# Stepwise mutation of a nanobody against an NTF2 family protein

The target was a nuclear transport factor 2 (NTF2) family protein from Burkholderiaceae, possibly a single domain of it: MQTNTTVVQTFYDSLATGDLAKALSCLDENIEWITMWDYRANGRGPDAVAEGVLKPFVTDWKQAALVPDRFVAQDDSVISLGRFDLVHAVTGKRAVGRYAHAWTVKGGRIVRFEQFIDTLAVKNASH

The starting binder was a 112-residue nanobody (VHH): EVQLVESGGGLVQAGGSLRLSCVASGIDSKKGYMAWYRQPPGNERDWVATISPRPVFAADSVKGRFTVSRDNAKNTLYLQMNSLEPEDTATYYCWDFWYNIWGQGTLVTVSS

The two are predicted to dock like this:
Amino acid sequence: MQTNTTVVQTFYDSLATGDLAKALSCLDENIEWITMWDYRANGRGPDAVAEGVLKPFVTDWKQAALVPDRFVAQDDSVISLGRFDLVHAVTGKRAVGRYAHAWTVKGGRIVRFEQFIDTLAVKNASH
Amino acid sequence: EVQLVESGGGLVQAGGSLRLSCVASGIDSKKGYMAWYRQPPGNERDWVATISPRPVFAADSVKGRFTVSRDNAKNTLYLQMNSLEPEDTATYYCWDFWYNIWGQGTLVTVSS
Repeated sequence: MQTNTTVVQTFYDSLATGDLAKALSCLDENIEWITMWDYRANGRGPDAVAEGVLKPFVTDWKQAALVPDRFVAQDDSVISLGRFDLVHAVTGKRAVGRYAHAWTVKGGRIVRFEQFIDTLAVKNASH
Repeated sequence: EVQLVESGGGLVQAGGSLRLSCVASGIDSKKGYMAWYRQPPGNERDWVATISPRPVFAADSVKGRFTVSRDNAKNTLYLQMNSLEPEDTATYYCWDFWYNIWGQGTLVTVSS
């Protein structure tokens, strides 16, 4: 039986290694995905996340590291704090900063994600 | 109709090589994120390697032995498997991220 933190760590690890099928399998069929930057899910579920967030993100950023360095978990909630280090595919510019992610995990699946991130760093690297 | 069809599996001796093919139809696979997975008998499906427009990734267990490539003119993804070991015995599946579809699989058996 996985812990809630382990479910979230599996999602990060799967994205980092390129195992996108496993990353998507961590998501509940009705997941709510809330972002602060411009990549947004239009609706609920893994397909909305893939279309609005993952596909455009992997297209725009030729190197992407989101490395959690602290987890705080209680009940269904997992908060991860970490560092992002991104290189834009077109401009070649680097975006480095900190993030906070709020995850809700139920039944071994991620049902909600909310992102807090330095959007200025990301936007400046896109231009 | 959107389809992935794997081929090239078979029986091979340890130390041998095989090349698997995944023909995509009804999709433009040259712009996509595609991957090979394998399912050993009685086990879960494991990731093998991913190809995207830029980086190519492979699982640690197959690095240096397996190479993924793509022929965009034929809309075909390849997996070149060298130095095969009995532990590589599995059904190998092709997966497309953009369409979230799987092929039917092709069986690779590596005998010692």

The site was largely helical. Target residues L20, A21, L24, A50, L54 and V58 offered a hydrophobic surface, accompanied by a loop at G18 and D19 and the charged D47, E51, K55 and K62. All structures and binding effects described here were computed, not measured in a laboratory.

Initially, binder W95 and F97 in CDR3 and Y33 in CDR1 covered target L20 and its neighbours, while framework Y37, W47 and W102 lay along target T17 to A21. Numbering is sequential along each chain and follows no antibody scheme. Each step mutated the reference, meaning the best design up to that point.

## Step 1: T50F and F97K

T50F with F97K sharply lowered predicted binding. Binder T50, in CDR2, had hydrogen-bonded to the target's G18 backbone, and F97 had rested against target L20, L24, A50 and K55. The variant could not be placed reliably. Phenylalanine lacks a hydroxyl for that bond, and lysine probably suited the leucine surface poorly.

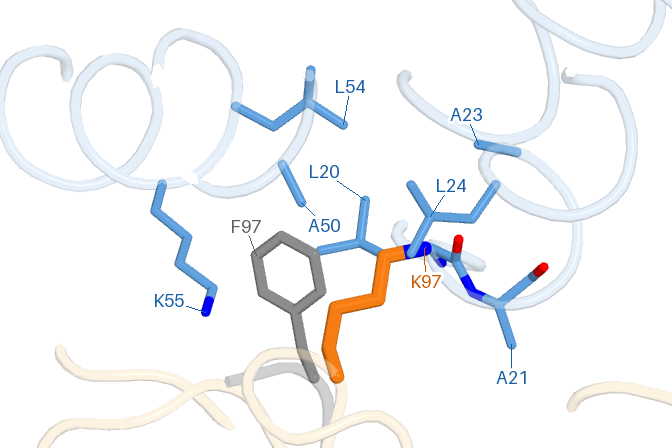
F97K overlaid on the reference pose near target L20, L24 and K55, with the old side chain gray, the new one orange and target residues blue. Here and below, any dashes link polar atoms that lie close in one sampled model; only those that persist from model to model count as bonds in the text.

## Step 2: R54Q and F97R

R54Q with F97R was expected to weaken the complex greatly. Binder R54, in CDR2, had lain against target K62, but no dependable pose remained. Arginine at 97 would bring positive charge to a greasy patch beside target K55, a plausible cause of the loss.

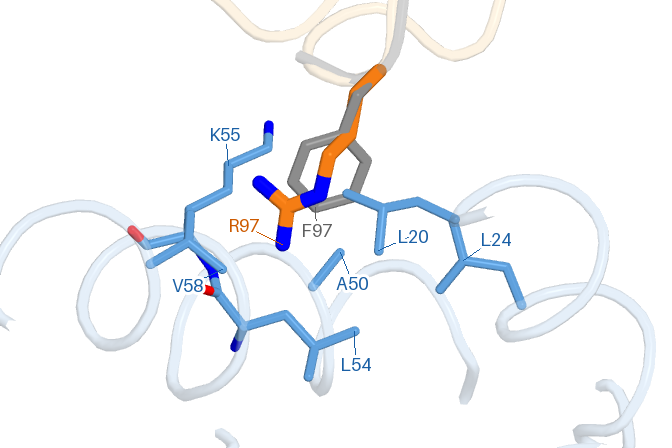
F97R overlaid on the reference pose near target L20, L24 and K55.

## Step 3: T50S, F57I and F97H

In the T50S/F57I/F97H variant, the modelled hold on the target was much weaker, and its placement was uncertain. Serine retained a hydroxyl, and F57 in CDR2 had only grazed target T17. Suspicion therefore fell on histidine, a smaller and more polar ring than F97.

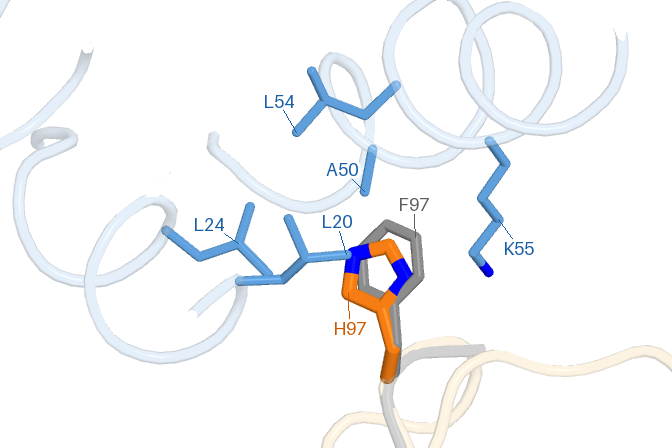
F97H overlaid on the reference pose near target L20, L24 and A50.

## Step 4: S52N, R54Y and V56T

Predicted binding for S52N/R54Y/V56T was lower than for the reference. Of these CDR2 residues, only R54 had touched the target consistently, at K62. The variant had no trustworthy pose, and the contacts did not reveal why.

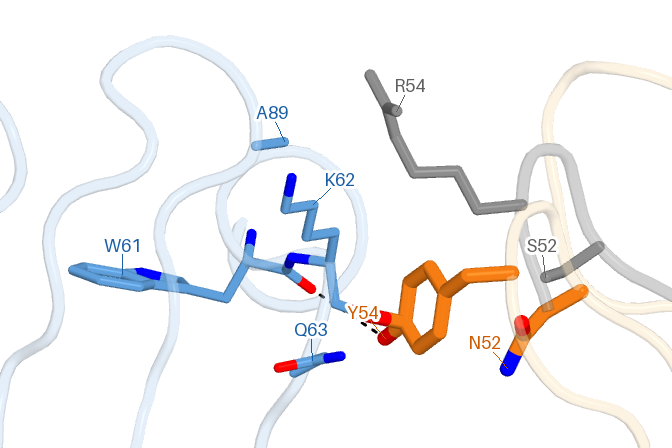
R54Y and S52N, shown with target W61, K62, Q63 and A89.

## Step 5: Y33H, T50D, F57Y and F97E

Combining Y33H, T50D, F57Y and F97E severely hurt computed binding and left the pose unresolved. Histidine shrank the ring that had covered target L20 and V58. Aspartate at 50 would sit near target D19, and glutamate at 97 among leucines. Any of these could have been costly.

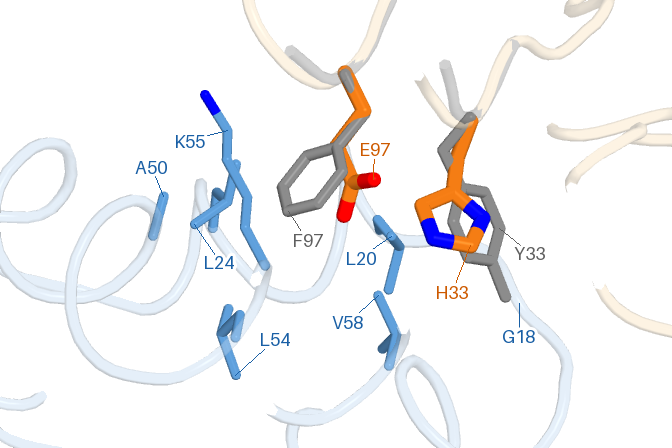
F97E and Y33H overlaid on the reference pose near target L20, L24 and V58.

## Step 6: Y33F, R54E and N100D

Y33F, R54E and N100D together sent predicted binding steeply downward, with no reliable pose. Binder N100, in CDR3, had just reached target D47, so aspartate may have been repelled. The simultaneous loss of the Y33 hydroxyl and charge reversal at 54 prevented firm attribution.

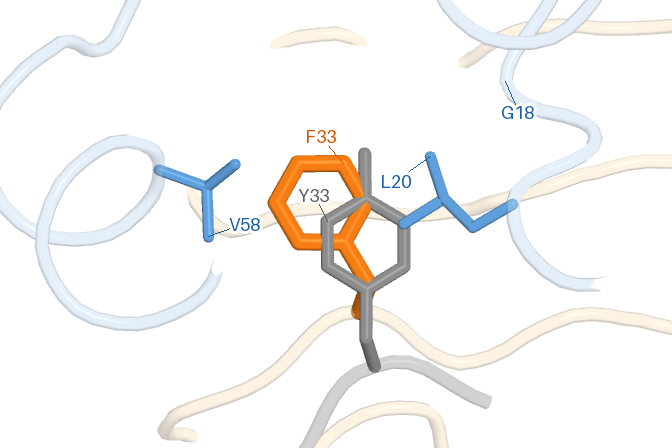
Y33F, shown with target G18, L20 and V58.

## Step 7: Y33F, F57Q and W95L

Y33F, F57Q and W95L were expected to weaken the complex substantially. The broad indole of binder W95 had spanned target L20, A21 and L24, a surface leucine might not fill. Without a credible pose, this could not be separated from the other mutations.

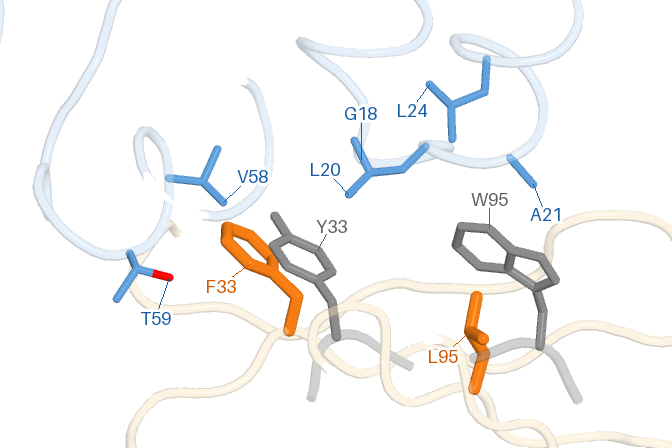
Y33F and W95L, shown with target L20, A21, L24 and V58.

## Step 8: F57I and N100R

In the F57I/N100R variant, the predicted hold was much stronger. Where asparagine had scarcely met target D47, R100 formed salt bridges with D47 and E51 and lay along L24 and A50. Its length and charge apparently suited this acidic edge, despite target K55 nearby. Binder I57 settled against target T17, and F97 gained target L54. Arginine seemed the likelier contributor, though neither mutation was tested alone. Both entered the reference.

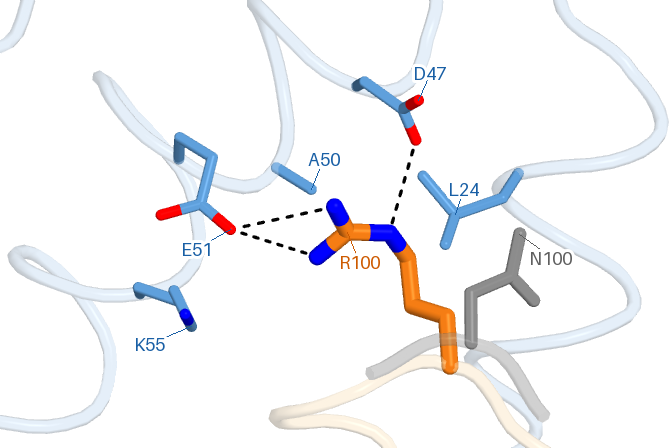
N100R, shown with target L24, D47, A50, E51 and K55.

## Step 9: Y33E, F97Y and R100Y

Computed binding for Y33E/F97Y/R100Y fell far below the reference, and the binder's position became uncertain. Tyrosine at 100 could not form the salt bridges to target D47 and E51. Glutamate at 33 and a hydroxyl at 97 also added polarity where rings had covered target L20.

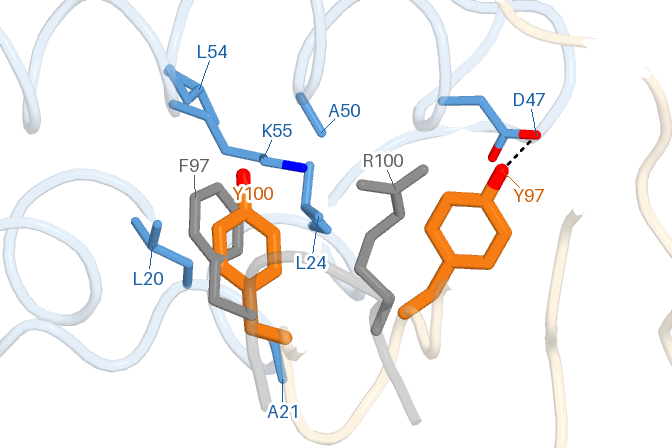
R100Y and F97Y, shown with target L20, L24, D47 and A50.

## Step 10: R54Q and W95L

The R54Q/W95L pair badly hurt predicted binding and yielded no convincing pose. In the reference, binder R54 had hydrogen-bonded to the backbone of target W61 and K62. Glutamine may have offered too little surface there, just as leucine offered less than W95 over target L20, A21 and L24.

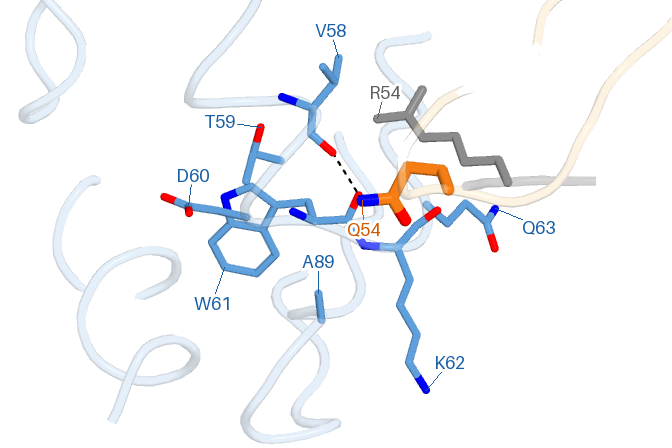
R54Q, shown with target W61, K62 and A89.

## Step 11: T50N and W98E

T50N with W98E markedly reduced modelled binding. Binder W98, in CDR3, had lain against target K55 and hydrogen-bonded to it through its backbone. E98 kept contact and formed a salt bridge instead, but N50 lost the bond to target G18 and I57 left target T17. An exposed ion pair apparently did not repay these losses.

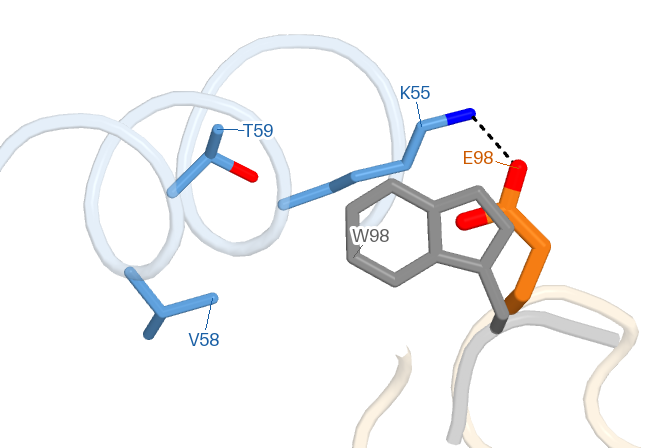
W98E, shown with target K55, V58 and T59.

## Step 12: F97I and W98D

F97I with W98D was expected to weaken the complex considerably. Binder I97 still touched target L24, A50 and K55 but lost L20 and L54, suggesting that hydrophobicity without the ring's reach was insufficient. D98 paired with target K55 but approached the like-charged E51. The bond from binder T50 to target G18 also disappeared.

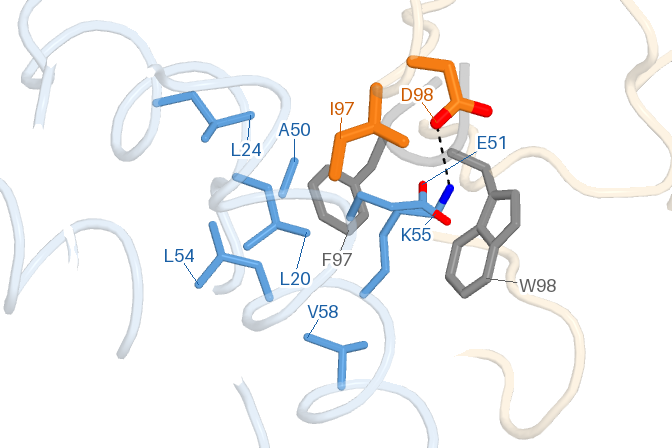
F97I and W98D, shown with target L20, L24, E51 and K55.

## Step 13: K31G, G32H, R54F and P55S

In the K31G/G32H/R54F/P55S variant, the computed hold was stronger. Binder F54 gave up arginine's hydrogen bonds but lay against target K62 and A89, while positions 31, 32 and 55 remained without steady contact. W98 gained target V58 and lost its backbone bond to K55. A nonpolar ring may have suited the aliphatic stem of K62. However, tyrosine had accompanied a loss in step 4, so its hydroxyl or the surrounding loop changes may have mattered. All four mutations were carried forward.

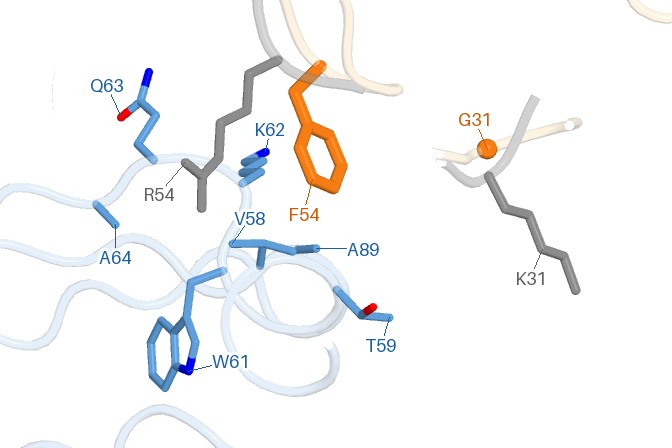
R54F and K31G, shown with target W61, K62 and A89.

## Step 14: K30D and W98F

Predicted binding for K30D/W98F was about level with the reference. Binder position 30, in CDR1, made no lasting contact either way. F98 kept target K55 but lost V58, whose backbone gained a hydrogen bond from binder Y33. The smaller ring seemed tolerated, but the reference was retained.

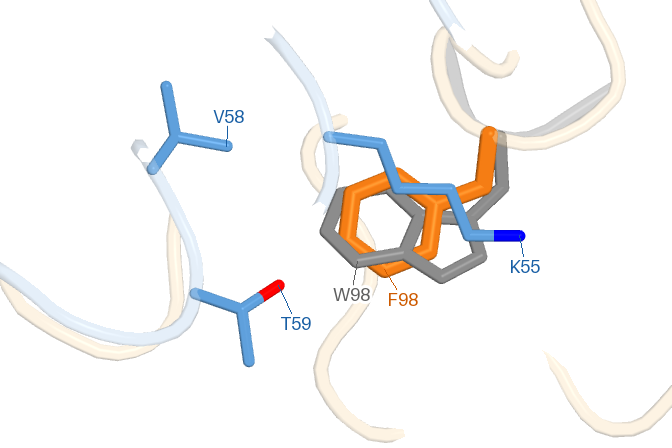
W98F, shown with target K55, V58 and T59.

## Step 15: F54D, I57T, W95M and R100S

The F54D/I57T/W95M/R100S combination greatly hurt modelled binding. Binder M95 made no steady contact, S100 lost the salt bridges to target D47 and E51, and D54 only brushed target K62 and Q63. Binder F97 and W102 also lost contacts. A new hydrogen bond from T57 to the target's T17 backbone evidently could not compensate.

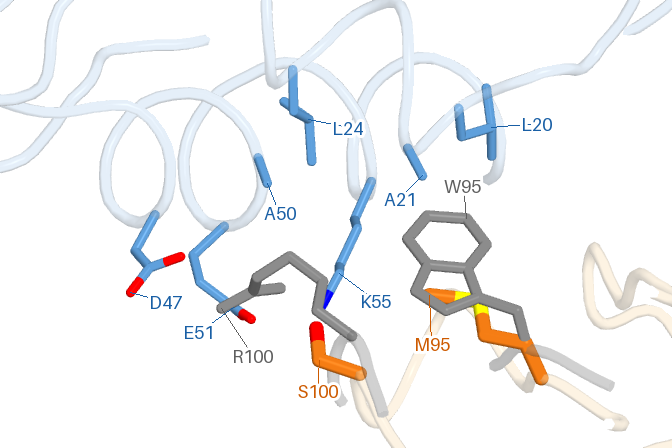
R100S and W95M, shown with target L20, L24, D47 and E51.

## Step 16: T50S, W98F and Y99D

T50S, W98F and Y99D together raised predicted binding. Binder S50 preserved the bond to target G18, F98 kept target K55 and V58, and position 99 in CDR3 stayed without steady contact. Binder Y33 gained a hydrogen bond to the G18 backbone, and F54 reached target T59. Serine may have allowed a closer fit around G18, although no mutation could be credited individually. This variant became the reference.

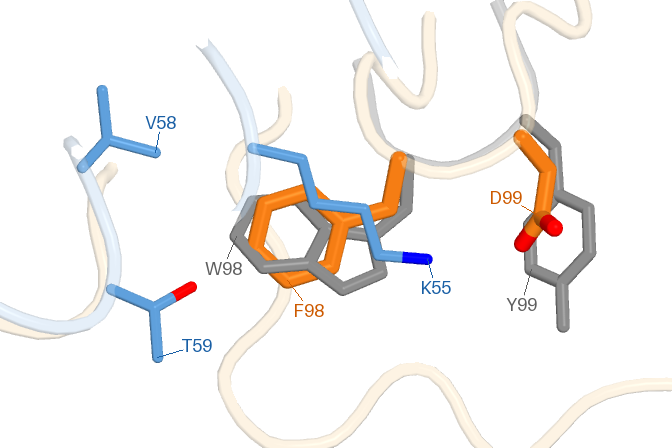
W98F and Y99D, shown with target K55, V58 and T59.

## Final design and the target's preferences

The best design combined the mutations of steps 8, 13 and 16. It had a confidently modelled interface and was predicted to bind far better than the start.

Final sequence: EVQLVESGGGLVQAGGSLRLSCVASGIDSKGHYMAWYRQPPGNERDWVASISPFSVIAADSVKGRFTVSRDNAKNTLYLQMNSLEPEDTATYYCWDFFDRIWGQGTLVTVSS

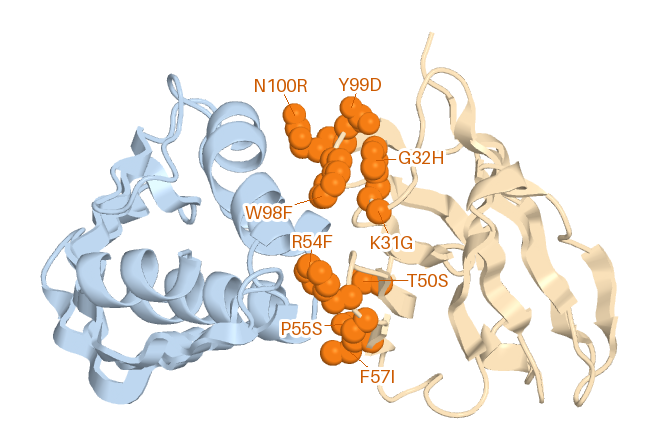
The final complex, with the target pale blue, the binder pale orange and side chains differing from the start as orange spheres.

The predictions favored an aromatic core of binder Y33, W95 and F97 over target L20, A21, L24, L54 and V58. Every variant altering that core fared much worse, even with conservative replacements, although each carried other mutations. Framework Y37, W47 and W102 supported it and were never varied.

Around the core, the favored designs carried arginine at binder position 100 for target D47 and E51, and a small hydroxyl side chain at 50 for the G18 backbone. They placed phenylalanine at 54 against target K62 and A89, an aromatic ring at 98 against K55 and V58, and isoleucine at 57 near T17. The predictions argued against shrinking the core or adding charge to it, removing R100, and placing acids at binder 54 or 98 simply because a target lysine lay nearby.